# A nanobody against a DUF2383 domain-containing protein

The surface covered by the binder lay on a DUF2383 domain-containing protein from Bacillota. It comprised two helical stretches, one mixing acidic and aliphatic side chains and the other bearing basic ones, together with a lysine-rich tail.

The target sequence: MISYAEQELLETIVKNTSRSLQDIYTVLGKVYDDELALDLNIQAAGYSGIKEKAANCLFETGNVPPLLGVMERAKRWGMLQAKTALNVNTGYMANMLAKEERLRRSDMQKATQKLEICGKESETIAQEFLNLEEKNIRILQNYCRKKEKKSAKNG

The starting binder, a 122-residue nanobody: DVQLVESGGGSVQAGGSLRLSCAASGRITSDASFAWFRQAPGKEREFVVAIDRLTRVTSYADSVKGRFTISVDNAKDTVYLQMNSLKPEDTAVYYCAARVFEPDEDEWYLYWGLGTQVTVSS

Modelled complex:
């Protein structure tokens, strides 16, 4: 039903969204800034939805969506705990997460460049992830800009 | 500028239902995200649900899955939260929030409503 290249792209989407979700949930308990916590919950919703779309596409074509390995999850957890052991500053934590998402954006861009298939559902979902990444990375970077507080308004 | 106004709160007995509305005014881009948060007295603000307006991707907090449903009326720029099987622990002020791109400033802004009270009695 789908090519191996499409299956591989869908699996990459599931893995990268899983990594994004793990990163957010690993640090969310250390986030004290209410606005950053709100943004991370919104971002988690976005990644969860894209992951679900990609996983469903794999299921519908007779494939099992991938899981992150136990060793990878433990290493990611440990890395994030170490980076936040001495510094839970809002700008630092937002920048740390933005750096991880930029790596996932690059990984996904490379994965989509290997496909020469336009209009496939897998490519559409991959583009949704990239669009979400552009939005999410930009929002996280706003927390690093101390001169302007325009990213949140309460009337 | 964007303003969010919540409505539909009130008192209900456990097991009952309420439907909250959040009317957004101002320029709302199609890629906006909406969320509901809640805060009980003396507690920290808690995430309830979010939806991406363009893709309709939703995510629910575990505590409300299966009981709460978010929806969007794009023609009215209005977000709804249908709350079923309400429990006393759902008692809180419910806030609508939106993450909206402002093209004139080339930035994403977070907007909050003023909140609407939901009280669930046992």
């Amino acid at each position: 039903m789908i090519s191996y290249a499409e299956q591989e792209l869908l699996e990459t989407i599931v893995k990268n969204t899983s990594r994004s979700l793990q990163d957010i949930y690993t640090v969310l308990g250390k986030v004290y800034d209410d606005e950053l916590a709100l943004d991370l919950n919104i971002q988690a919703a976005g990644y969860s939805g894209i992951k679900e779309k990609a996983a469903n596409c794999l299921f519908e074509t007779g494939n099992v969506p991938p899981l992150l390995g136990v060793m990878e999850r433990a290493k990611r957890w440990g890395m994030l705990q170490a980076k936040t052991a001495l510094n839970v500053n809002t700008g630092y934590m937002a920048n740390m997460l933005a750096k991880e998402e930029r790596l996932r954006r690059s990984d996904m861009q490379k994965a989509t460049q290997k496909l020469e298939i336009c209009g496939k559902e897998s490519e559409t979902i991959a583009q949704e992830f990239l669009n979400l990444e552009e939005k999410n990375i930009r929002i996280l970077q706003n927390y690093c800009r101390k001169k302007e507080k325009k990213s949140a308004k309460n009337g | 500028d964007v303003q969010l106004v919540e409505s539909g709160g009130g008192s209900v007995q456990a097991g009952g239902s309420l439907r909250l509305s959040c009317a957004a005014s101002g320029r709302i881009t199609s890629d906006a995200s909406f969320a509901w948060f809640r805060q009980a007295p003396g507690k920290e603000r808690e995430f309830v649900v979010a939806i991406d307006r363009l893709t309709r991707v939703t995510s629910y907090a575990d505590s409300v899955k299966g009981r709460f449903t978010i929806s969007v009326d794009n023609a009215k720029d209005t977000v709804y939260l249908q709350m079923n099987s309400l429990k006393p622990e759902d008692t809180a002020v419910y806030y609508c929030a939106a993450r909206v791109f402002e093209p004139d400033e080339d930035e994403w802004y977070l907007y909050w409503g003023l909140g609407t009270q939901v009280t669930v009695s046992s």

All structures and binding effects described here came from computation, not laboratory measurement. Residues are numbered sequentially along each chain, without an antibody numbering scheme. Every swap was made in the binder, and each step began from the running best, which changed only when a variant surpassed it.

## Step 1: A32→K/S59→L

A32 in CDR1 grazed the target's K135, and S59 in CDR2 rested against its A45. The predicted outcome for engagement of the target was a large loss, and the pair was dropped. The variant could not be placed reliably. Lysine may have repelled K135, or leucine crowded the helix, but the swaps were not separated.

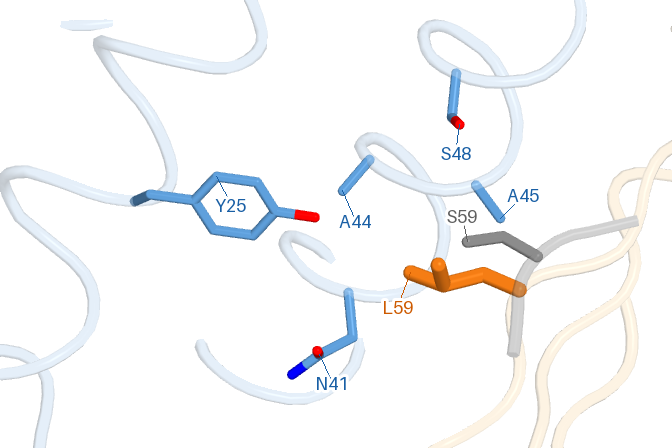
S59→L near the target's N41, A44 and A45, with the old side chain gray, the new one orange and target residues blue. In every panel, a dashed line is a polar contact in that particular model; only those that persist from model to model count as bonds in the text.

## Step 2: R99→S/E107→S

In CDR3, R99 formed a salt bridge with the target's D39 and lay against I139, while E107 paired with the target's R145. The computed outcome was a severe loss of binding, leaving the starting design in place. No convincing complex emerged. Serine could replace neither charge, although the share owed to each swap was unclear.

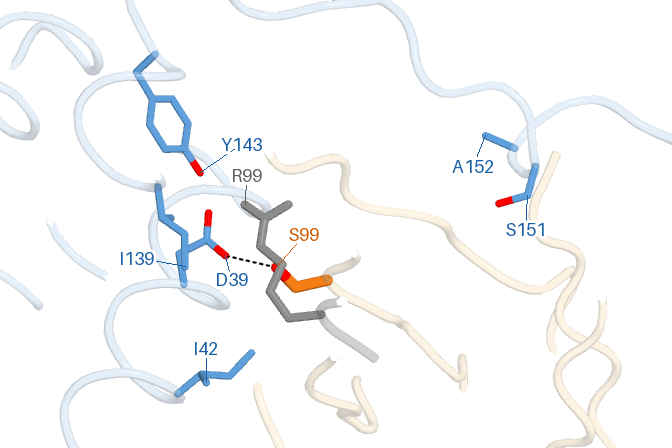
R99→S with the target's D39, I42, I139 and Y143.

## Step 3: A32→I

A32 had only marginal contact with the target's K135. In terms of predicted binding, A32→I was an improvement and became the running best. The isoleucine made no lasting contact itself. Nearby, the binder's D31 and S33 gave up hydrogen bonds to K135, and D31 gained a salt bridge to it, suggesting an indirect effect on the shape of CDR1.

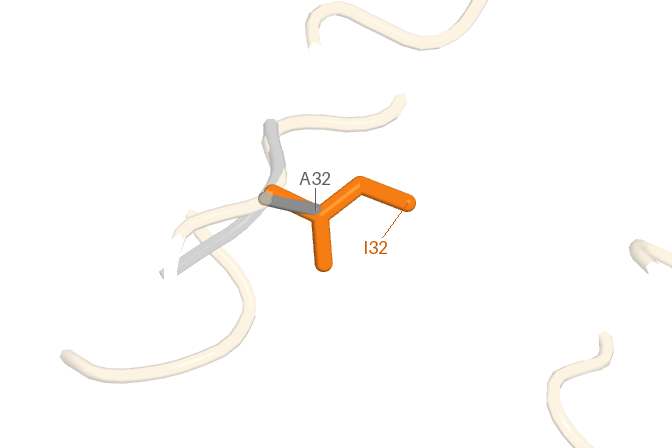
A32→I, with the old binder laid onto the new pose and no target residue close enough to draw.

## Step 4: A35→E

A35 in CDR1 sat against the target's L38. A35→E sharply weakened modelled binding and was discarded. No dependable pose remained, probably because a carboxylate was poorly accommodated against leucine and near the target's acidic D34 and D39.

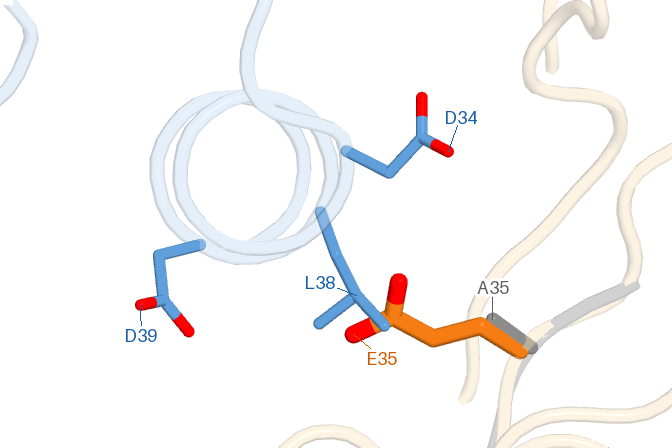
A35→E near the target's D34, L38 and D39, with the variant laid onto the earlier pose.

## Step 5: L110→Q

L110 in CDR3 leaned on the target's E35. The predicted effect on binding, judged against the running best, was a large reduction, so leucine stayed. The variant had no well-defined placement. Although E35 is charged, its carbon stem offers a nonpolar surface, which leucine may have covered better than glutamine.

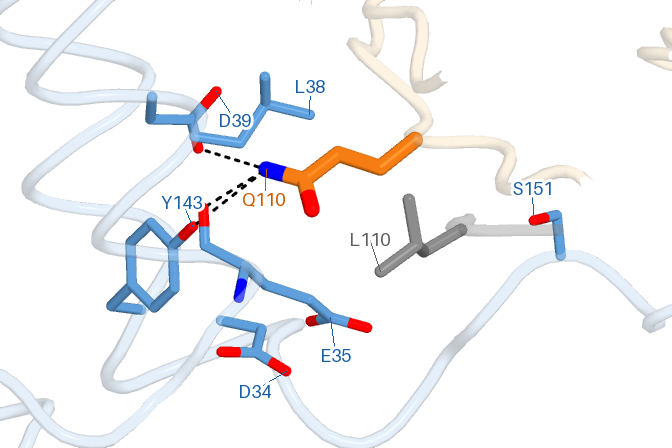
L110→Q with the target's E35, L38 and D39.

## Step 6: A35→V/I51→Y

A35 contacted the target's L38, while I51 in CDR2 just brushed its I42. With both swaps engineered in, the target was predicted to find the binder a looser partner, and neither was kept.

V35 reached both L38 and I42, whereas Y51 made no persistent contact. The pose shifted, bringing new contacts elsewhere but breaking a salt bridge between the binder's R99 and the target's E35. Added bulk at either position may have displaced the binder.

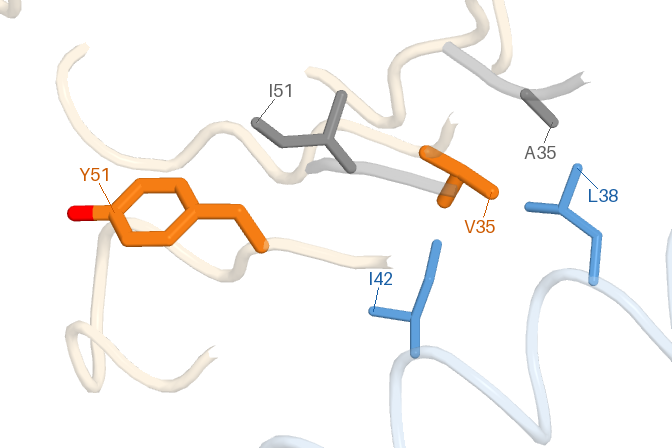
A35→V/I51→Y with the target's L38 and I42.

## Step 7: V57→Q/F101→E

V57 in CDR2 lay on the target's A45, and F101 in CDR3 skimmed its R138. The modelled outcome for target engagement was a loss, and the pair was set aside.

Q57 still met A45, and E101 formed a salt bridge with R138. However, the binder moved: its R99 lost E35, and its W108 exchanged R138 for the target's Y143. The new ion pair apparently did not repay the rearrangement.

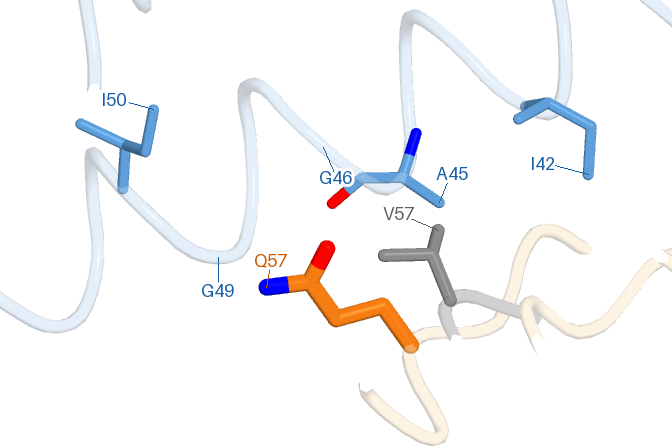
V57→Q near the target's I42, A45 and G46.

## Step 8: R99→N

R99 now formed salt bridges with the target's E35 and D39. The outcome of R99→N was a large predicted loss of binding, so arginine remained. No credible pose was found. Like serine in step 2, asparagine is short and neutral, suggesting that this acidic patch required reach and positive charge.

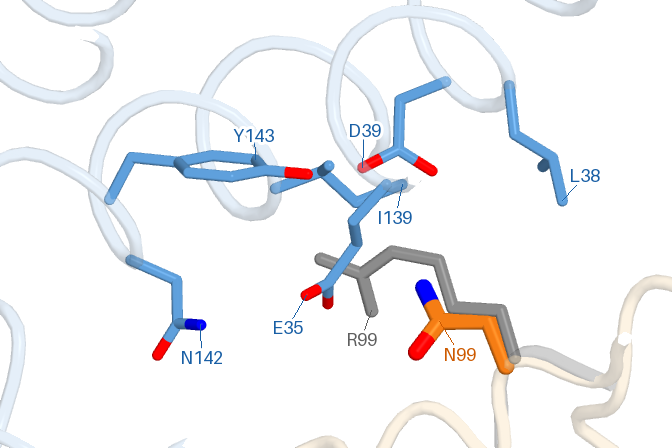
R99→N near the target's E35, D39 and I139, with the variant laid onto the earlier pose.

## Step 9: D52→L

D52 in CDR2 touched the target's I42 and formed a salt bridge with its K135. In terms of computed binding, D52→L fell behind the running best and was dropped. Leucine only grazed I42, A45 and G46, and the binder's R99 again lost E35. Loose nonpolar contact seemed a poor exchange for the charge pair.

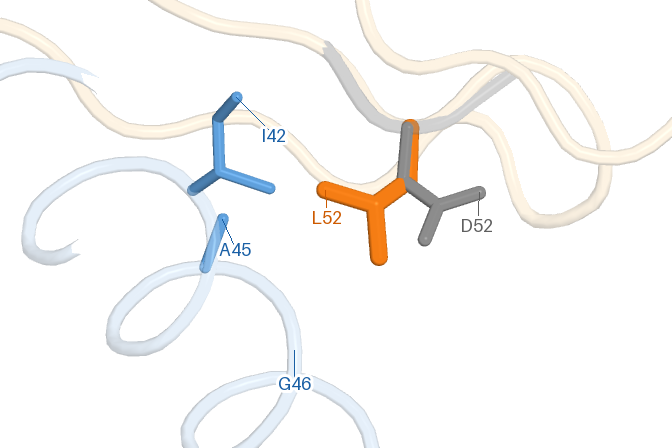
D52→L near the target's I42, A45 and G46, with the old binder laid onto the new pose.

## Step 10: S59→T

S59 nestled against the target's N41, hydrogen-bonding to its side chain and backbone. S59→T greatly weakened predicted binding and was rejected. The complex no longer took a reliable shape. Threonine retains a hydroxyl, so its extra methyl group probably disturbed a close fit, consistent with the result for the leucine-containing pair in step 1.

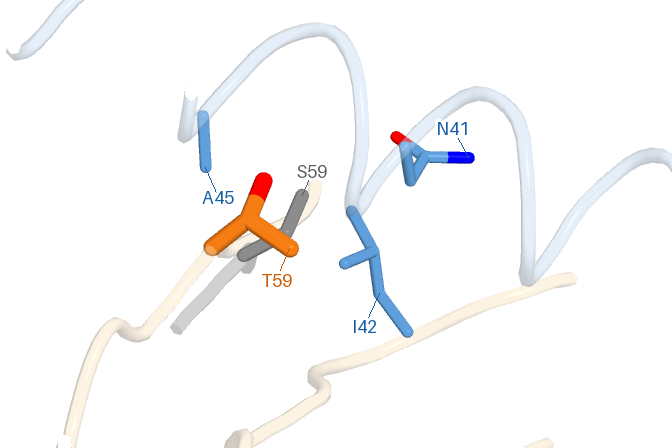
S59→T beside the target's N41, I42 and A45.

## Step 11: T55→R

T55 in CDR2 had no consistent contact with the target. The computed effect of T55→R on binding was an improvement, and it joined I32 in the running best. Arginine reached the target's L132, while the binder's R99 gained contact with I139. The added packing apparently outweighed the nearby like charge of the target's K135.

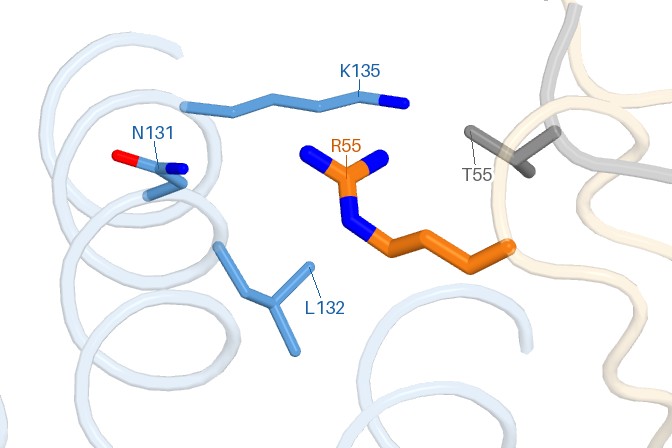
T55→R with the target's N131, L132 and K135.

## Step 12: E107→F

E107 now hydrogen-bonded to the target's N142 and paired with its K147. With E107→F built in, the binder was expected to be a tighter partner, and the swap was carried forward.

The ring lay against the target's N142, R145 and K149. The pose shifted, bringing the binder's F37 onto D34 and D52 onto I42, while its L110 left L38. Packing along the long basic side chains may have been worth more than an exposed salt bridge.

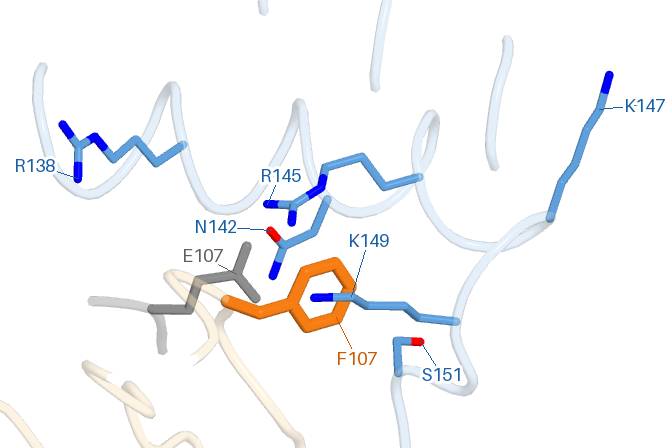
E107→F among the target's N142, R145, K147 and K149.

## Step 13: D31→S/D106→Y

D31 in CDR1 paired with the target's K135. D106 in CDR3 paired with its R138 and made a backbone hydrogen bond with R145. The predicted outcome for engagement was a heavy loss, and both aspartates stayed. The variant found no trustworthy pose. Removing acids opposite the basic helix was the likely cause, though neither swap was tested alone.

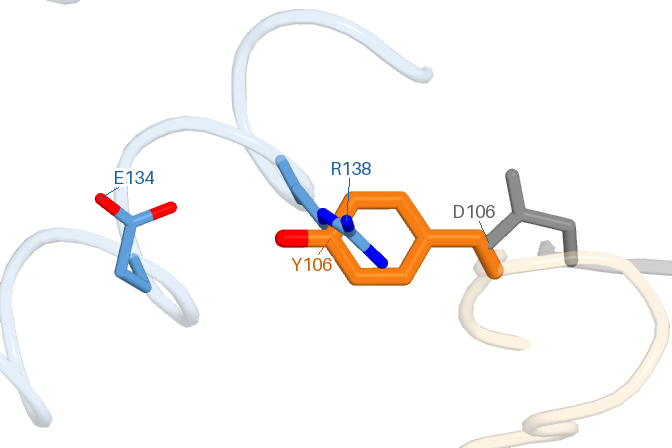
D106→Y near the target's E134 and R138, with the variant laid onto the earlier pose.

## Step 14: S33→F

S33 in CDR1 lightly touched the target's I42 and K135. The modelled outcome was a loss of binding, and the swap was not retained. Phenylalanine contacted L38, N41 and I42, but in a different pose, suggesting that the ring did not fit the existing arrangement.

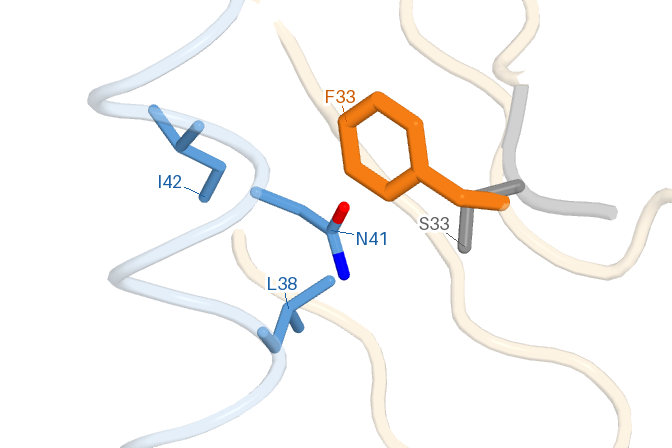
S33→F near the target's L38, N41 and I42, with the old binder laid onto the new pose.

## Step 15: D52→Y

D52 still lay against the target's I42 and paired with K135. In terms of predicted binding, D52→Y was a major setback and was discarded. No reliable complex formed in the model. As with leucine, the charge pair was forfeited, and the larger ring may also have crowded the helix.

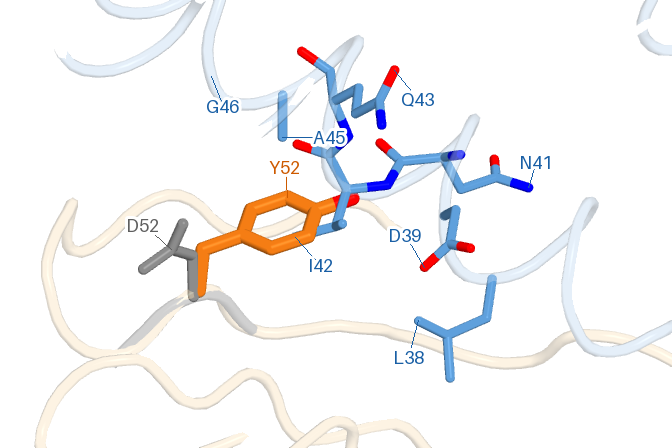
D52→Y near the target's N41, I42 and A45, with the variant laid onto the earlier pose.

## Step 16: T58→I

T58 in CDR2 made only glancing contact with the target's A45. T58→I left computed binding essentially unchanged, so the running best kept threonine. Isoleucine made the same slight contact, suggesting that this side chain contributed little to recognition.

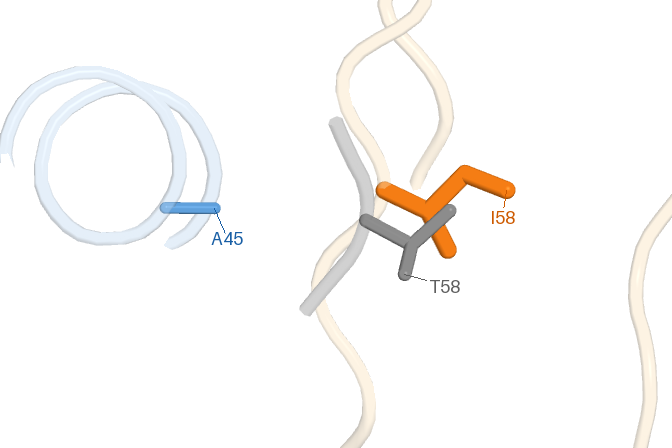
T58→I beside the target's A45.

## Step 17: R55→T/Y109→R

R55 lay against the target's K135 despite their like charges, and Y109 in CDR3 rested on S151 and K153 in the target's tail. The predicted effect on binding was a large reduction, and neither swap was adopted. Neither new residue held a contact. Undoing step 11 probably contributed, and arginine may have been unwelcome beside the tail's lysines.

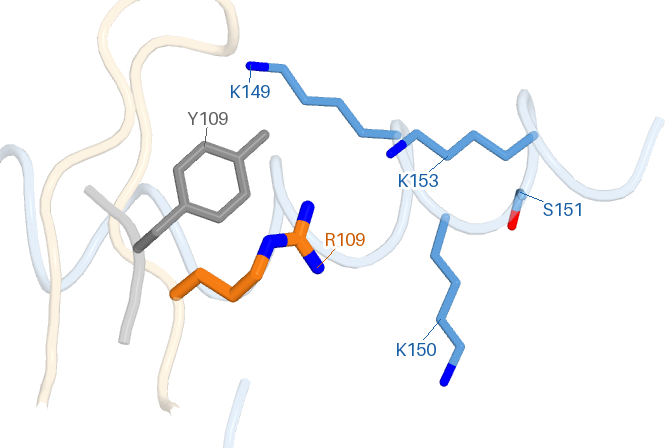
Y109→R near the target's K149, K150, S151 and K153.

## Step 18: S33→L/F101→Y

S33 brushed the target's I42 and K135, and F101 just reached its R138. With these swaps, the target was predicted to find the binder a tighter partner, and both were kept.

L33 packed against I42 and K135, Y101 remained peripheral, and the binder's R99 gained a hydrogen bond to the target's Y143. Flexible leucine may have filled space that phenylalanine could not fit, but its contribution was not isolated from that of Y101.

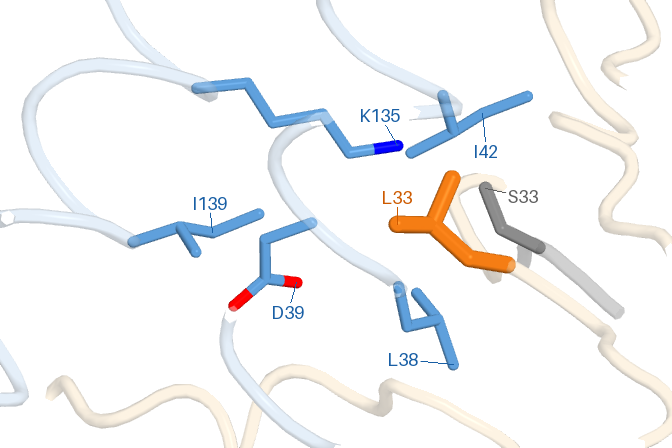
S33→L with the target's L38, I42 and K135.

## What the target wanted

The best design overall carried A32→I/S33→L/T55→R/F101→Y/E107→F. It was predicted to bind far better than the starting nanobody, with a confidently modelled interface.

The final sequence: DVQLVESGGGSVQAGGSLRLSCAASGRITSDILFAWFRQAPGKEREFVVAIDRLRRVTSYADSVKGRFTISVDNAKDTVYLQMNSLKPEDTAVYYCAARVYEPDEDFWYLYWGLGTQVTVSS

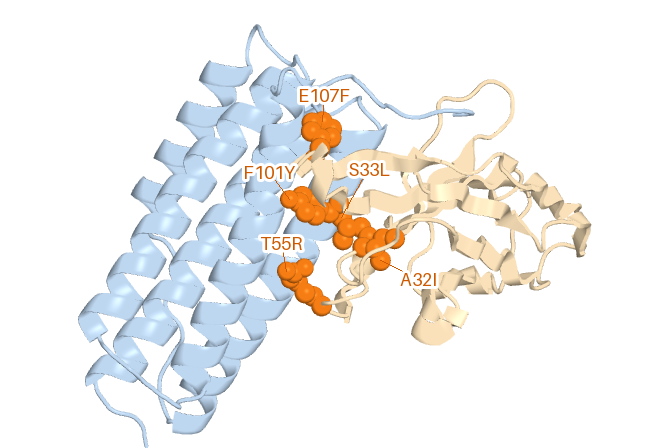
The final complex, with the target pale blue, the binder pale orange and side chains that differ from the start shown as orange spheres.

The predictions favored nonpolar cover for the target's L38 and I42, supplied by the binder's L33, A35, F37, F47 and A50. Around this patch they favored complementary charges: binder R99 facing E35 and D39, D31 and D52 facing K135, and D106 facing R138. Small, polar S59 suited the target's N41.

They also favored packing against polar and charged side chains, with binder L110 on E35, W108 along K135, R138 and I139, and F107 on N142, R145 and K147. A long side chain at binder position 55 reached L132, while isoleucine at 32 appeared to help indirectly.

The predictions argued against shortening and neutralizing the binder's R99, replacing D52 with a bulky uncharged residue, enlarging S59, or placing an acid at 35, glutamine at 110 or an aromatic ring at 33. New contacts tended not to pay when the binder lost its hold on the target's E35.